Student: The target is a 3D domain-containing protein from Verrucomicrobiota.

Target sequence: MKLRVARLVTCATLSILFVGCAGRSLPEYEDPLPRSQFMVVRTTAYTHTESDHRPYRNSSAAGTTLDSGPVRSAAADWARWPAGTIFLILATGRLYQVDDYGWALSGRNTIDLYCPSSAEMNDWGVRRVTIQILKWGDPWKSYRILRPRREYAHVRRMLDEIHNFY

Starting nanobody, numbered sequentially: QVQLVESGGGLVRTGGSLRLSCAASGSTLADLLFKWYRQAPGLQREWIATINPLNSKVYASSVEGRFTGSRENEETVYLYLNNLEPEDTAVYYCEVIDLDTLRSYWGQGTQVTVSS

Folding the sequences together gives this model.
């Protein structure tokens, strides 16, 4: 009598693992952080030489140039940190403007920090930092920029959240 | 066009104190963020303090507890240097960032010399 029926239960467990690892269309949703002037956030780093940035070399989704000057570019979920948000990382004294977004950032409390070189990017790694919000971006400017791209699931999630939050 | 003038540098003995000032002029800027840097001979410029328009202050670990920033008004900040050591000898620079334009402006620096 068929030992293969017990293997079918194992296949169902693999389906759960598949859904947990790669099967979802969007990253796992995190509850938004409470809106505050000071926040502890998860940060990652990116640079213009990464292959996933190649089509938009030195250009952000907001149409600004990725910049390593006195205020650097950052990418985030625009419902959480609207485009134009300016923040300070307390540990480094460095300023950022949110001017980009991405699939992996939608629904997440992660900010992706522009670094001018791969060496700086790799040295940063993934870390939690305290940020201070100096100016909040305009959520309705963010909405206007995002709305033409609503065919993408990650953009629709941000658009819906902007309506719910603001 | 914003212009910056740093002042208050000088010669002081170990354990002494100085007050540096940074004054911005030439604009009716409301949202100015001030940063202090120093550069010792042969070294890279070091960030040491940030004073934002919300009057919050952030310090590099190398100076925390000894240096204190304050904002007198929208266009003028101070940096109080206490318990100075010979290693604090440097040219101290002020940078102002206009948070509306995201442009920055630099002063010419003020020399601080700490003798033993």
């Amino acid at each position: 009598m068929k030992l293969r029926v017990a293997r079918l239960v194992t296949c169902a467990t693999l389906s759960i693992l598949f859904v947990g690892c790669a099967g979802r269309s969007l990253p796992e949703y995190e509850d938004p952080l409470p809106r505050s002037q000071f926040m502890v956030v998860r940060t990652t780093a990116y640079t213009h030489t990464e292959s996933d940035h190649r089509p938009y070399r030195n250009s952000s989704a907001a149409g600004t140039t990725l910049d390593s000057g006195p205020v650097r570019s950052a990418a985030a979920d625009w419902a959480r940190w609207p485009a134009g948000t300016i923040f300070l990382i307390l540990a480094t004294g460095r300023l950022y403007q949110v001017d980009d977004y991405g699939w992996a950032l939608s629904g997440r409390n992660t900010i992706d920090l522009y670094c001018p070189s791969s060496a700086e990017m790799n040295d940063w790694g993934v870390r939690r930092v305290t940020i201070q919000i100096l100016k909040w971006g305009d959520p309705w400017k963010s909405y206007r920029i995002l709305r033409p791209r609503r065919e993408y699931a990650h953009v629709r999630r941000m658009l819906d959240e902007i309506h719910n939050f603001y | 066009q914003v212009q910056l003038v740093e002042s208050g540098g000088g010669l002081v003995r170990t354990g002494g104190s100085l007050r540096l000032s940074c004054a911005a002029s030439g604009s009716t800027l409301a949202d100015l963020l001030f940063k202090w840097y120093r550069q010792a001979p042969g070294l890279q410029r070091e960030w040491i303090a940030t004073i934002n328009p919300l009057n919050s202050k952030v310090y590099a670990s190398s100076v925390e507890g000894r240096f204190t920033g304050s904002r007198e008004n929208e266009e003028t900040v101070y940096l109080y240097l206490n318990n100075l050591e010979p290693e604090d000898t440097a040219v101290y620079y002020c940078e102002v960032i206009d948070l509306d334009t995201l442009r920055s402006y630099w002063g010419q620096g003020t020399q601080v010399t700490v003798s033993s």

Tutor: The structures and binding effects here are all predictions, so experiments might show something different.

Student: What does Ser56Tyr do in the binder's CDR2?

Tutor: It is predicted to be neutral. Serine hydrogen-bonds to the target's Gln132, while tyrosine rests against Phe38, Leu90 and Gln132. The added packing may just offset the lost bond. The starting design remains the incumbent.

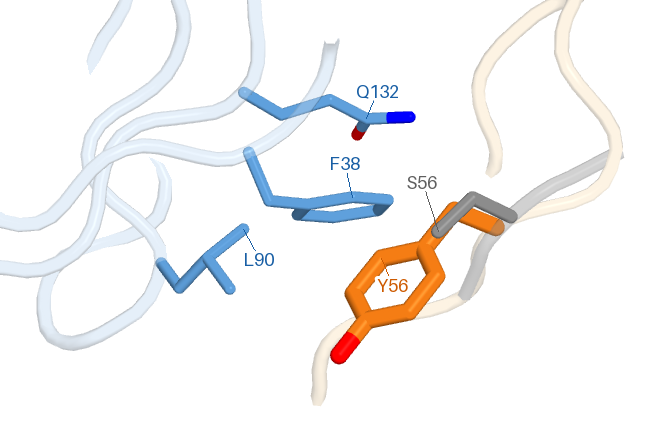
Ser56Tyr beside target Phe38, Leu90 and Gln132, with the old side chain gray, the new one orange and target residues blue. Dashes in these pictures mark polar contacts in a single prediction; only those that persist from model to model count as bonds in the text.

Student: What about Leu33Phe in CDR1 with Thr50Ser in CDR2?

Tutor: Predicted affinity is lower. In the incumbent, Leu33 meets the target's Leu95 and Thr50 its Leu88, both on strands. The variant has no reliable pose. A bulkier ring or a lost methyl group could disturb that packing, but the trial cannot separate them.

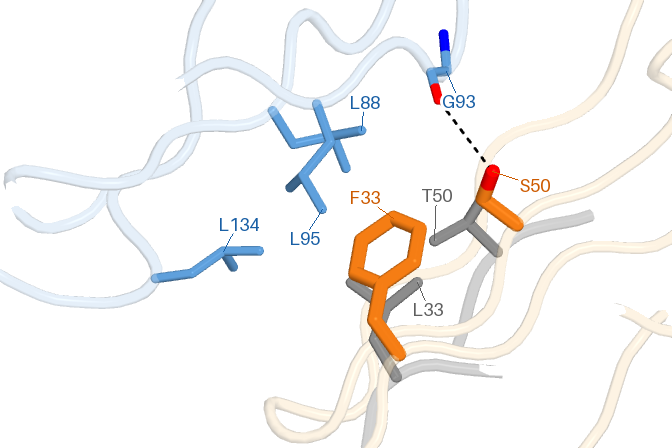
Leu33Phe and Thr50Ser near target Leu88, Gly93, Leu95 and Leu134.

Student: And Thr50Gln with Asp100Tyr in CDR3?

Tutor: That pair is computed to be strongly unfavorable, and its placement is uncertain. It puts a longer polar side chain where threonine meets the target's Leu88, and removes the charge behind Asp100's salt bridge to target Lys135. Either could matter.

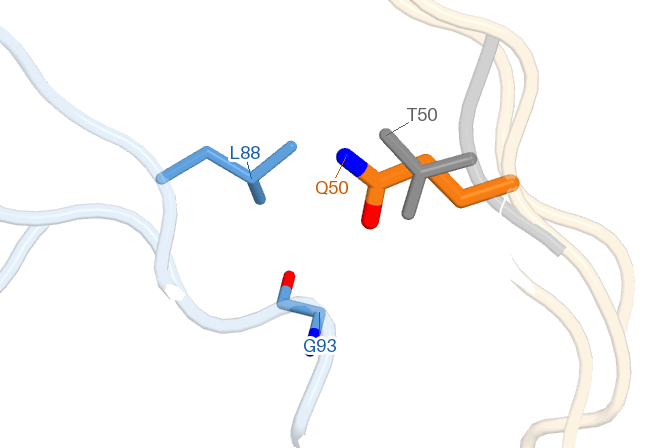
Thr50Gln near target Leu88 and Gly93.

Student: How does Thr50Met fare with Glu95Trp in CDR3?

Tutor: The combination is predicted to be harmful, and no dependable pose emerges. Binder Glu95 only grazes the target's Pro70. Both replacements are larger and more hydrophobic, so crowding is possible, though neither can be singled out.

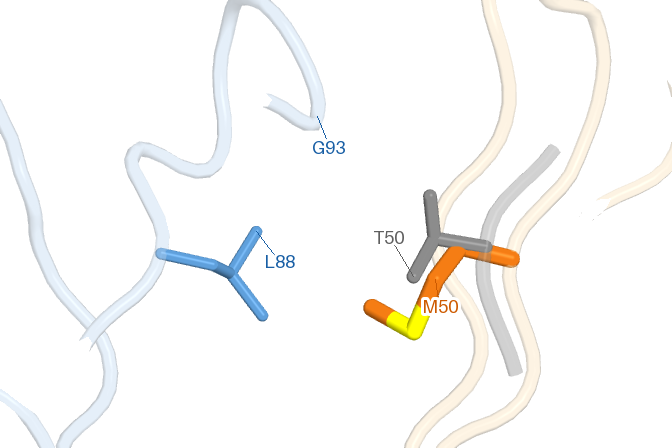
Thr50Met near target Leu88 and Gly93.

Student: What happens with Ser56Asn?

Tutor: It is computed to be unfavorable. Asparagine still touches the target's Gln132 but loses serine's hydrogen bond. Its amide may be poorly placed, and it lacks tyrosine's broader packing to compensate.

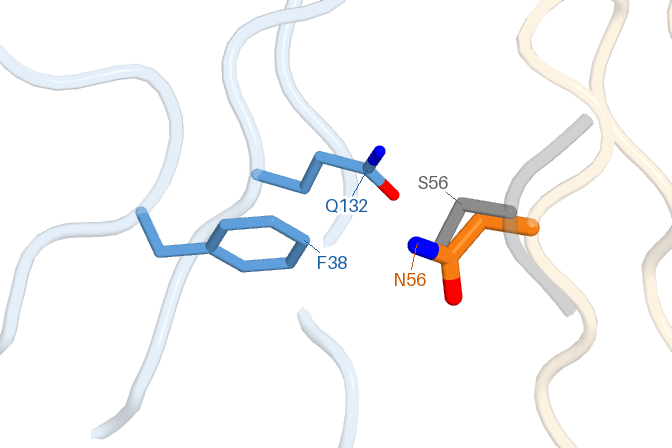
Ser56Asn beside target Phe38 and Gln132.

Student: And Ser104Pro, in CDR3?

Tutor: Predicted affinity drops. Both residues lie against Pro70 in a target loop, so the contacts do not explain it. Proline's constrained backbone may suit this position poorly.

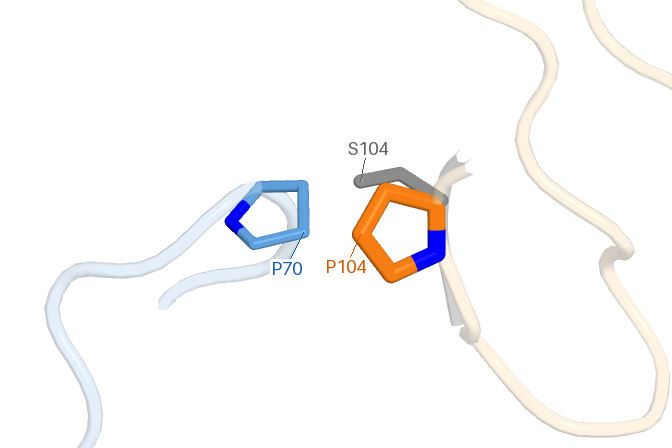
Ser104Pro beside target Pro70.

Student: What does Asn52Tyr do in CDR2?

Tutor: It is predicted to be highly deleterious. Asparagine hydrogen-bonds to the target's Gln132 and leans on Leu134. With tyrosine the complex cannot be placed with confidence, perhaps because the ring has too little room.

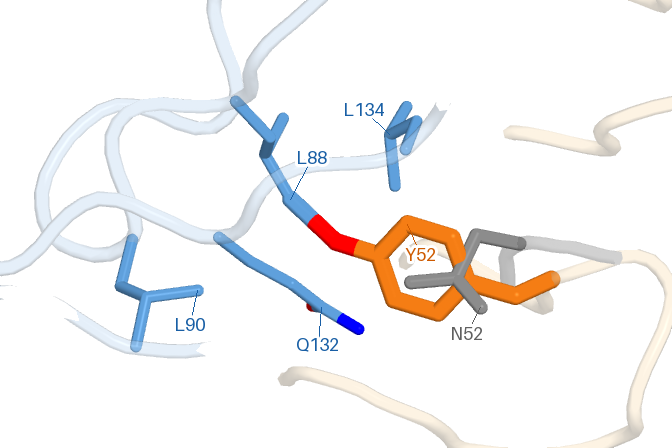
Asn52Tyr near target Leu88, Leu90, Gln132 and Leu134.

Student: How about Leu102Tyr in CDR3?

Tutor: Predicted affinity is lower, with no trustworthy pose. Leucine sits against the target's Val71, where a rigid aromatic ring may fit less easily than an aliphatic chain.

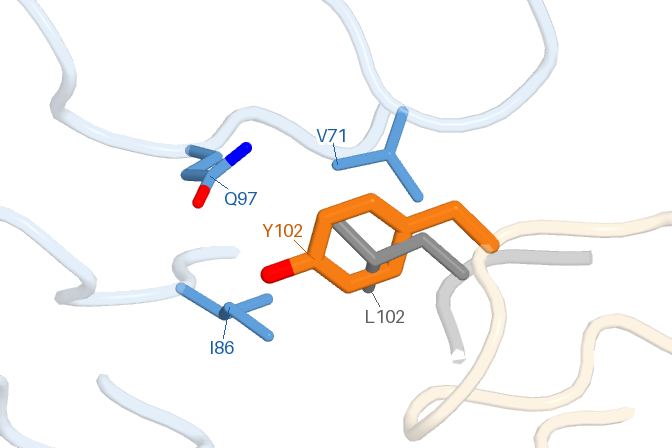
Leu102Tyr near target Val71, Ile86 and Gln97.

Student: What about Asn52Thr with Val58Tyr, both in CDR2?

Tutor: The pair is predicted to be beneficial and becomes the incumbent. Thr52 gives up asparagine's hydrogen bond and only brushes the target's Leu88, Gln132 and Leu134. Where valine touched Leu90, Tyr58 covers both Leu88 and Leu90 and hydrogen-bonds to Gln132. The binder's framework Trp47 also gains contact with target Ala91. Tyrosine's ring and hydroxyl seem suited to leucines beside a glutamine, but the credit belongs to the pair.

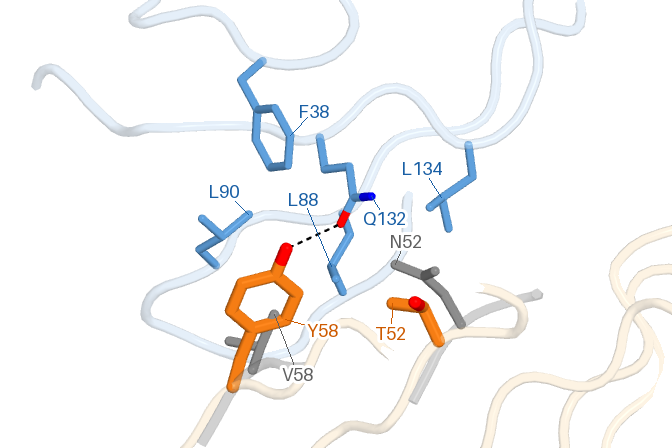
Val58Tyr and Asn52Thr near target Phe38, Leu88, Leu90, Gln132 and Leu134.

Student: What does Arg103Glu do in CDR3?

Tutor: The charge reversal is predicted to be harmless, and the incumbent stays. Neither residue contacts the target consistently. Binder Asp31 gains a salt bridge to target Lys135, without an evident net benefit.

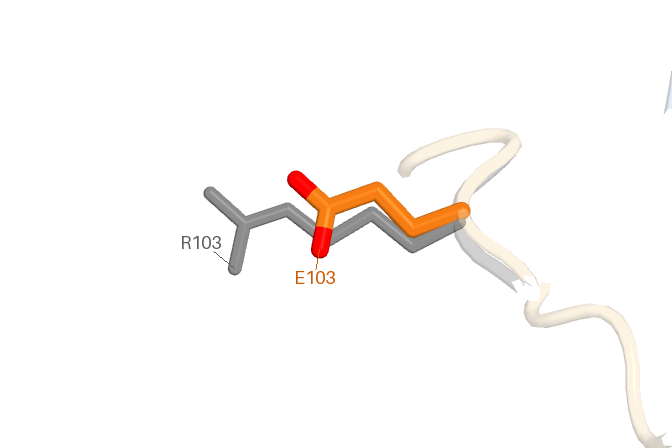
Arg103Glu, with no target residue close enough to be drawn.

Student: And Leu33Pro?

Tutor: Predicted affinity is much lower, and the pose is unresolved. Proline removes the leucine side chain that meets the target's Leu95, along with a backbone hydrogen-bond donor, so it may distort CDR1.

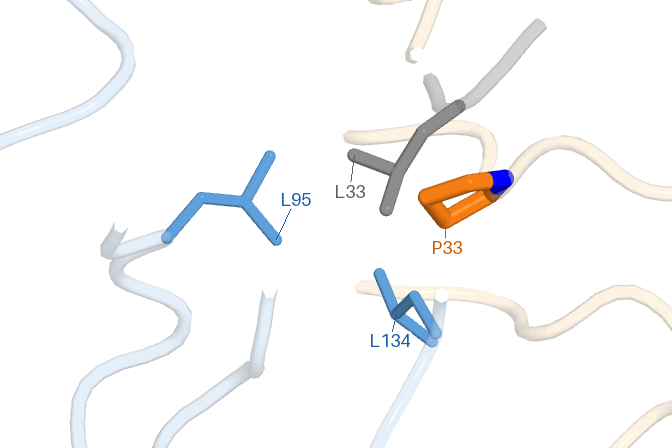
Leu33Pro near target Leu95 and Leu134.

Student: How does Ser104Gly fare?

Tutor: It is computed to be favorable and joins the incumbent. Glycine makes less contact with the target's Pro70 than serine does, so added packing is not the reason. Given proline's result here, backbone freedom or reduced bulk may help.

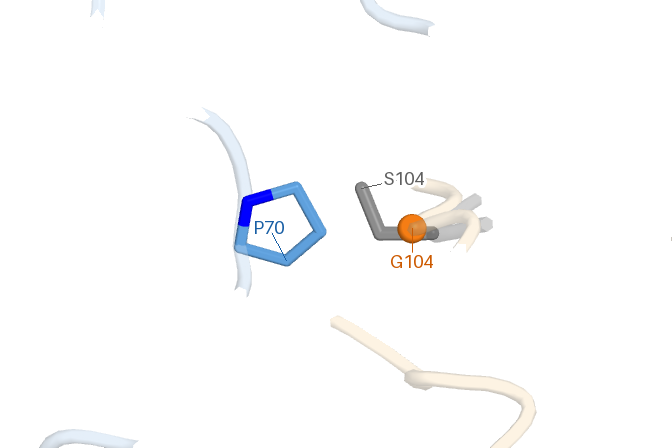
Ser104Gly beside target Pro70.

Student: What about Leu99Ile with Leu102Lys, both in CDR3?

Tutor: Together they are predicted to be neutral, so neither is kept. Position 99 trades the target's Leu134 for Ile86 and Leu95. Lys102 retains leucine's contacts with target Val71 and Ile86, presumably through its carbon chain, and adds a hydrogen bond to Gln97. Gains and losses could be cancelling.

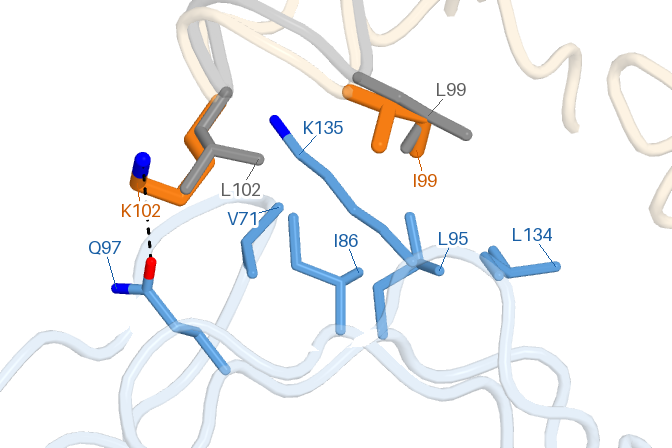
Leu102Lys and Leu99Ile near target Val71, Ile86, Leu95, Gln97, Leu134 and Lys135.

Student: What happens with Ser56Gln?

Tutor: Predicted affinity is higher, and the edit is carried forward. In this incumbent, Ser56 hardly reaches the target's Gln132, and glutamine restores the hydrogen bond. Its extra length over asparagine may place the amide better, though asparagine's trial uses the starting design.

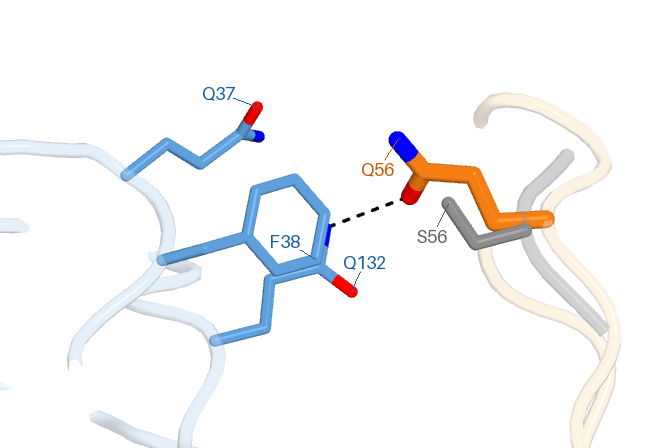
Ser56Gln near target Gln37, Phe38 and Gln132.

Student: And Lys35His in CDR1 with Thr50Asn?

Tutor: They are predicted to be very harmful, and the binder shifts on the target. His35 touches Leu88 instead of making lysine's hydrogen bond to the Gly93 backbone, while Asn50 leaves Leu88 to bond with Gln132. Binder Tyr37 takes over the Gly93 bond, Trp47 reaches Leu90 and Tyr58 reaches Phe38. However, Leu33 loses Leu95, Trp47 loses Ala91 and Gln56 loses its Gln132 bond. The new contacts apparently cannot replace the old arrangement, and either edit could be responsible.

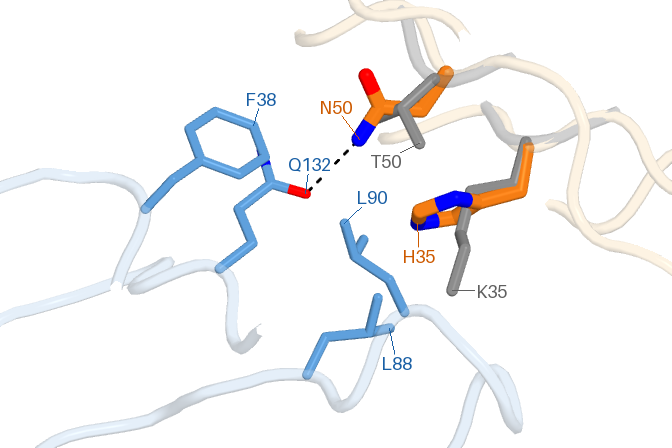
Lys35His and Thr50Asn near target Phe38, Leu88, Leu90 and Gln132, with the old binder laid onto the new pose.

Student: What does Leu33Val do?

Tutor: Predicted affinity is about the same, so the incumbent keeps leucine. Valine preserves the contact with the target's Leu95, and binder Thr50 gains a hydrogen bond to the target's Gly93 backbone. A smaller branched hydrophobe seems sufficient here.

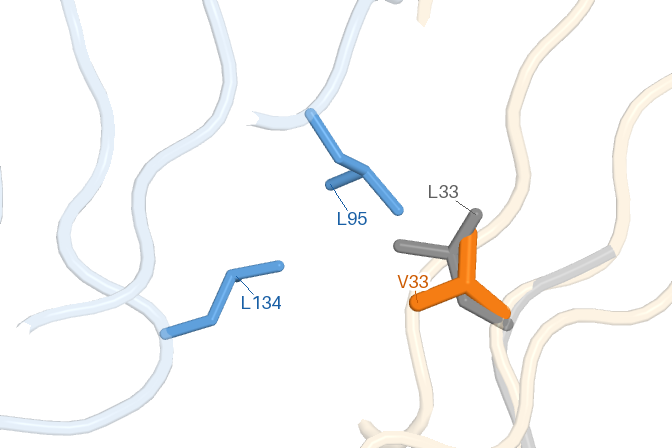
Leu33Val near target Leu95 and Leu134, with the old binder laid onto the new pose.

Student: How about Leu99Asp?

Tutor: It is computed to be strongly unfavorable, leaving no credible pose. Leu99 rests on the target's Leu134, and its backbone hydrogen-bonds to Lys135. A carboxylate probably suits that hydrophobic spot poorly, even with a lysine nearby.

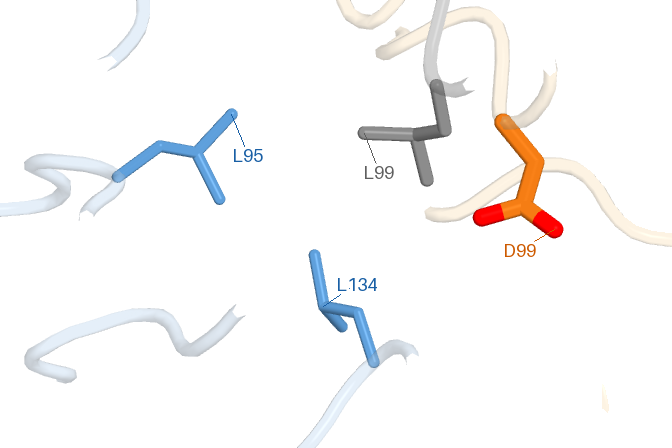
Leu99Asp near target Leu95 and Leu134.

Student: Which design is best overall?

Tutor: The one carrying Asn52Thr, Ser56Gln, Val58Tyr and Ser104Gly. Its predicted affinity is much higher than the starting design's, and its interface is modelled with confidence.

Final sequence: QVQLVESGGGLVRTGGSLRLSCAASGSTLADLLFKWYRQAPGLQREWIATITPLNQKYYASSVEGRFTGSRENEETVYLYLNNLEPEDTAVYYCEVIDLDTLRGYWGQGTQVTVSS

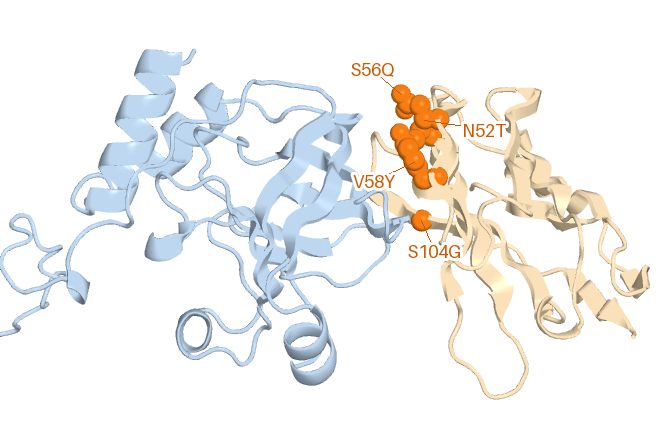
The whole final complex, with the target pale blue, the binder pale orange and the side chains that differ from the start as orange spheres.

Student: So what does this target want from a binder?

Tutor: The predictions favor hydrophobic packing on its strands and neighboring loops, supported by well-placed polar bonds. Aliphatic side chains suit binder positions 33, 97, 99 and 102: leucine or valine at 33 meets target Leu95, Ile97 meets Pro70 and Leu95, Leu99 meets Leu134, and Leu102 meets Val71 and Ile86. Binder Trp47 covers the target's Ala91 to Gly93, and Tyr58, introduced with the small Thr52, covers Leu88 and Leu90.

Among polar contacts, the favored design bonds Gln56 and Tyr58 to target Gln132, Lys35 to the Gly93 backbone, and Asp100 to Lys135. Glycine is preferred at binder position 104. Thr50, against target Leu88, is worth keeping, although its replacements all come paired with other edits, as do those of Lys35 and Asp100.

The predictions argue against proline at binder positions 33 or 104, tyrosine at 52 or 102, asparagine at 56 and aspartate at 99.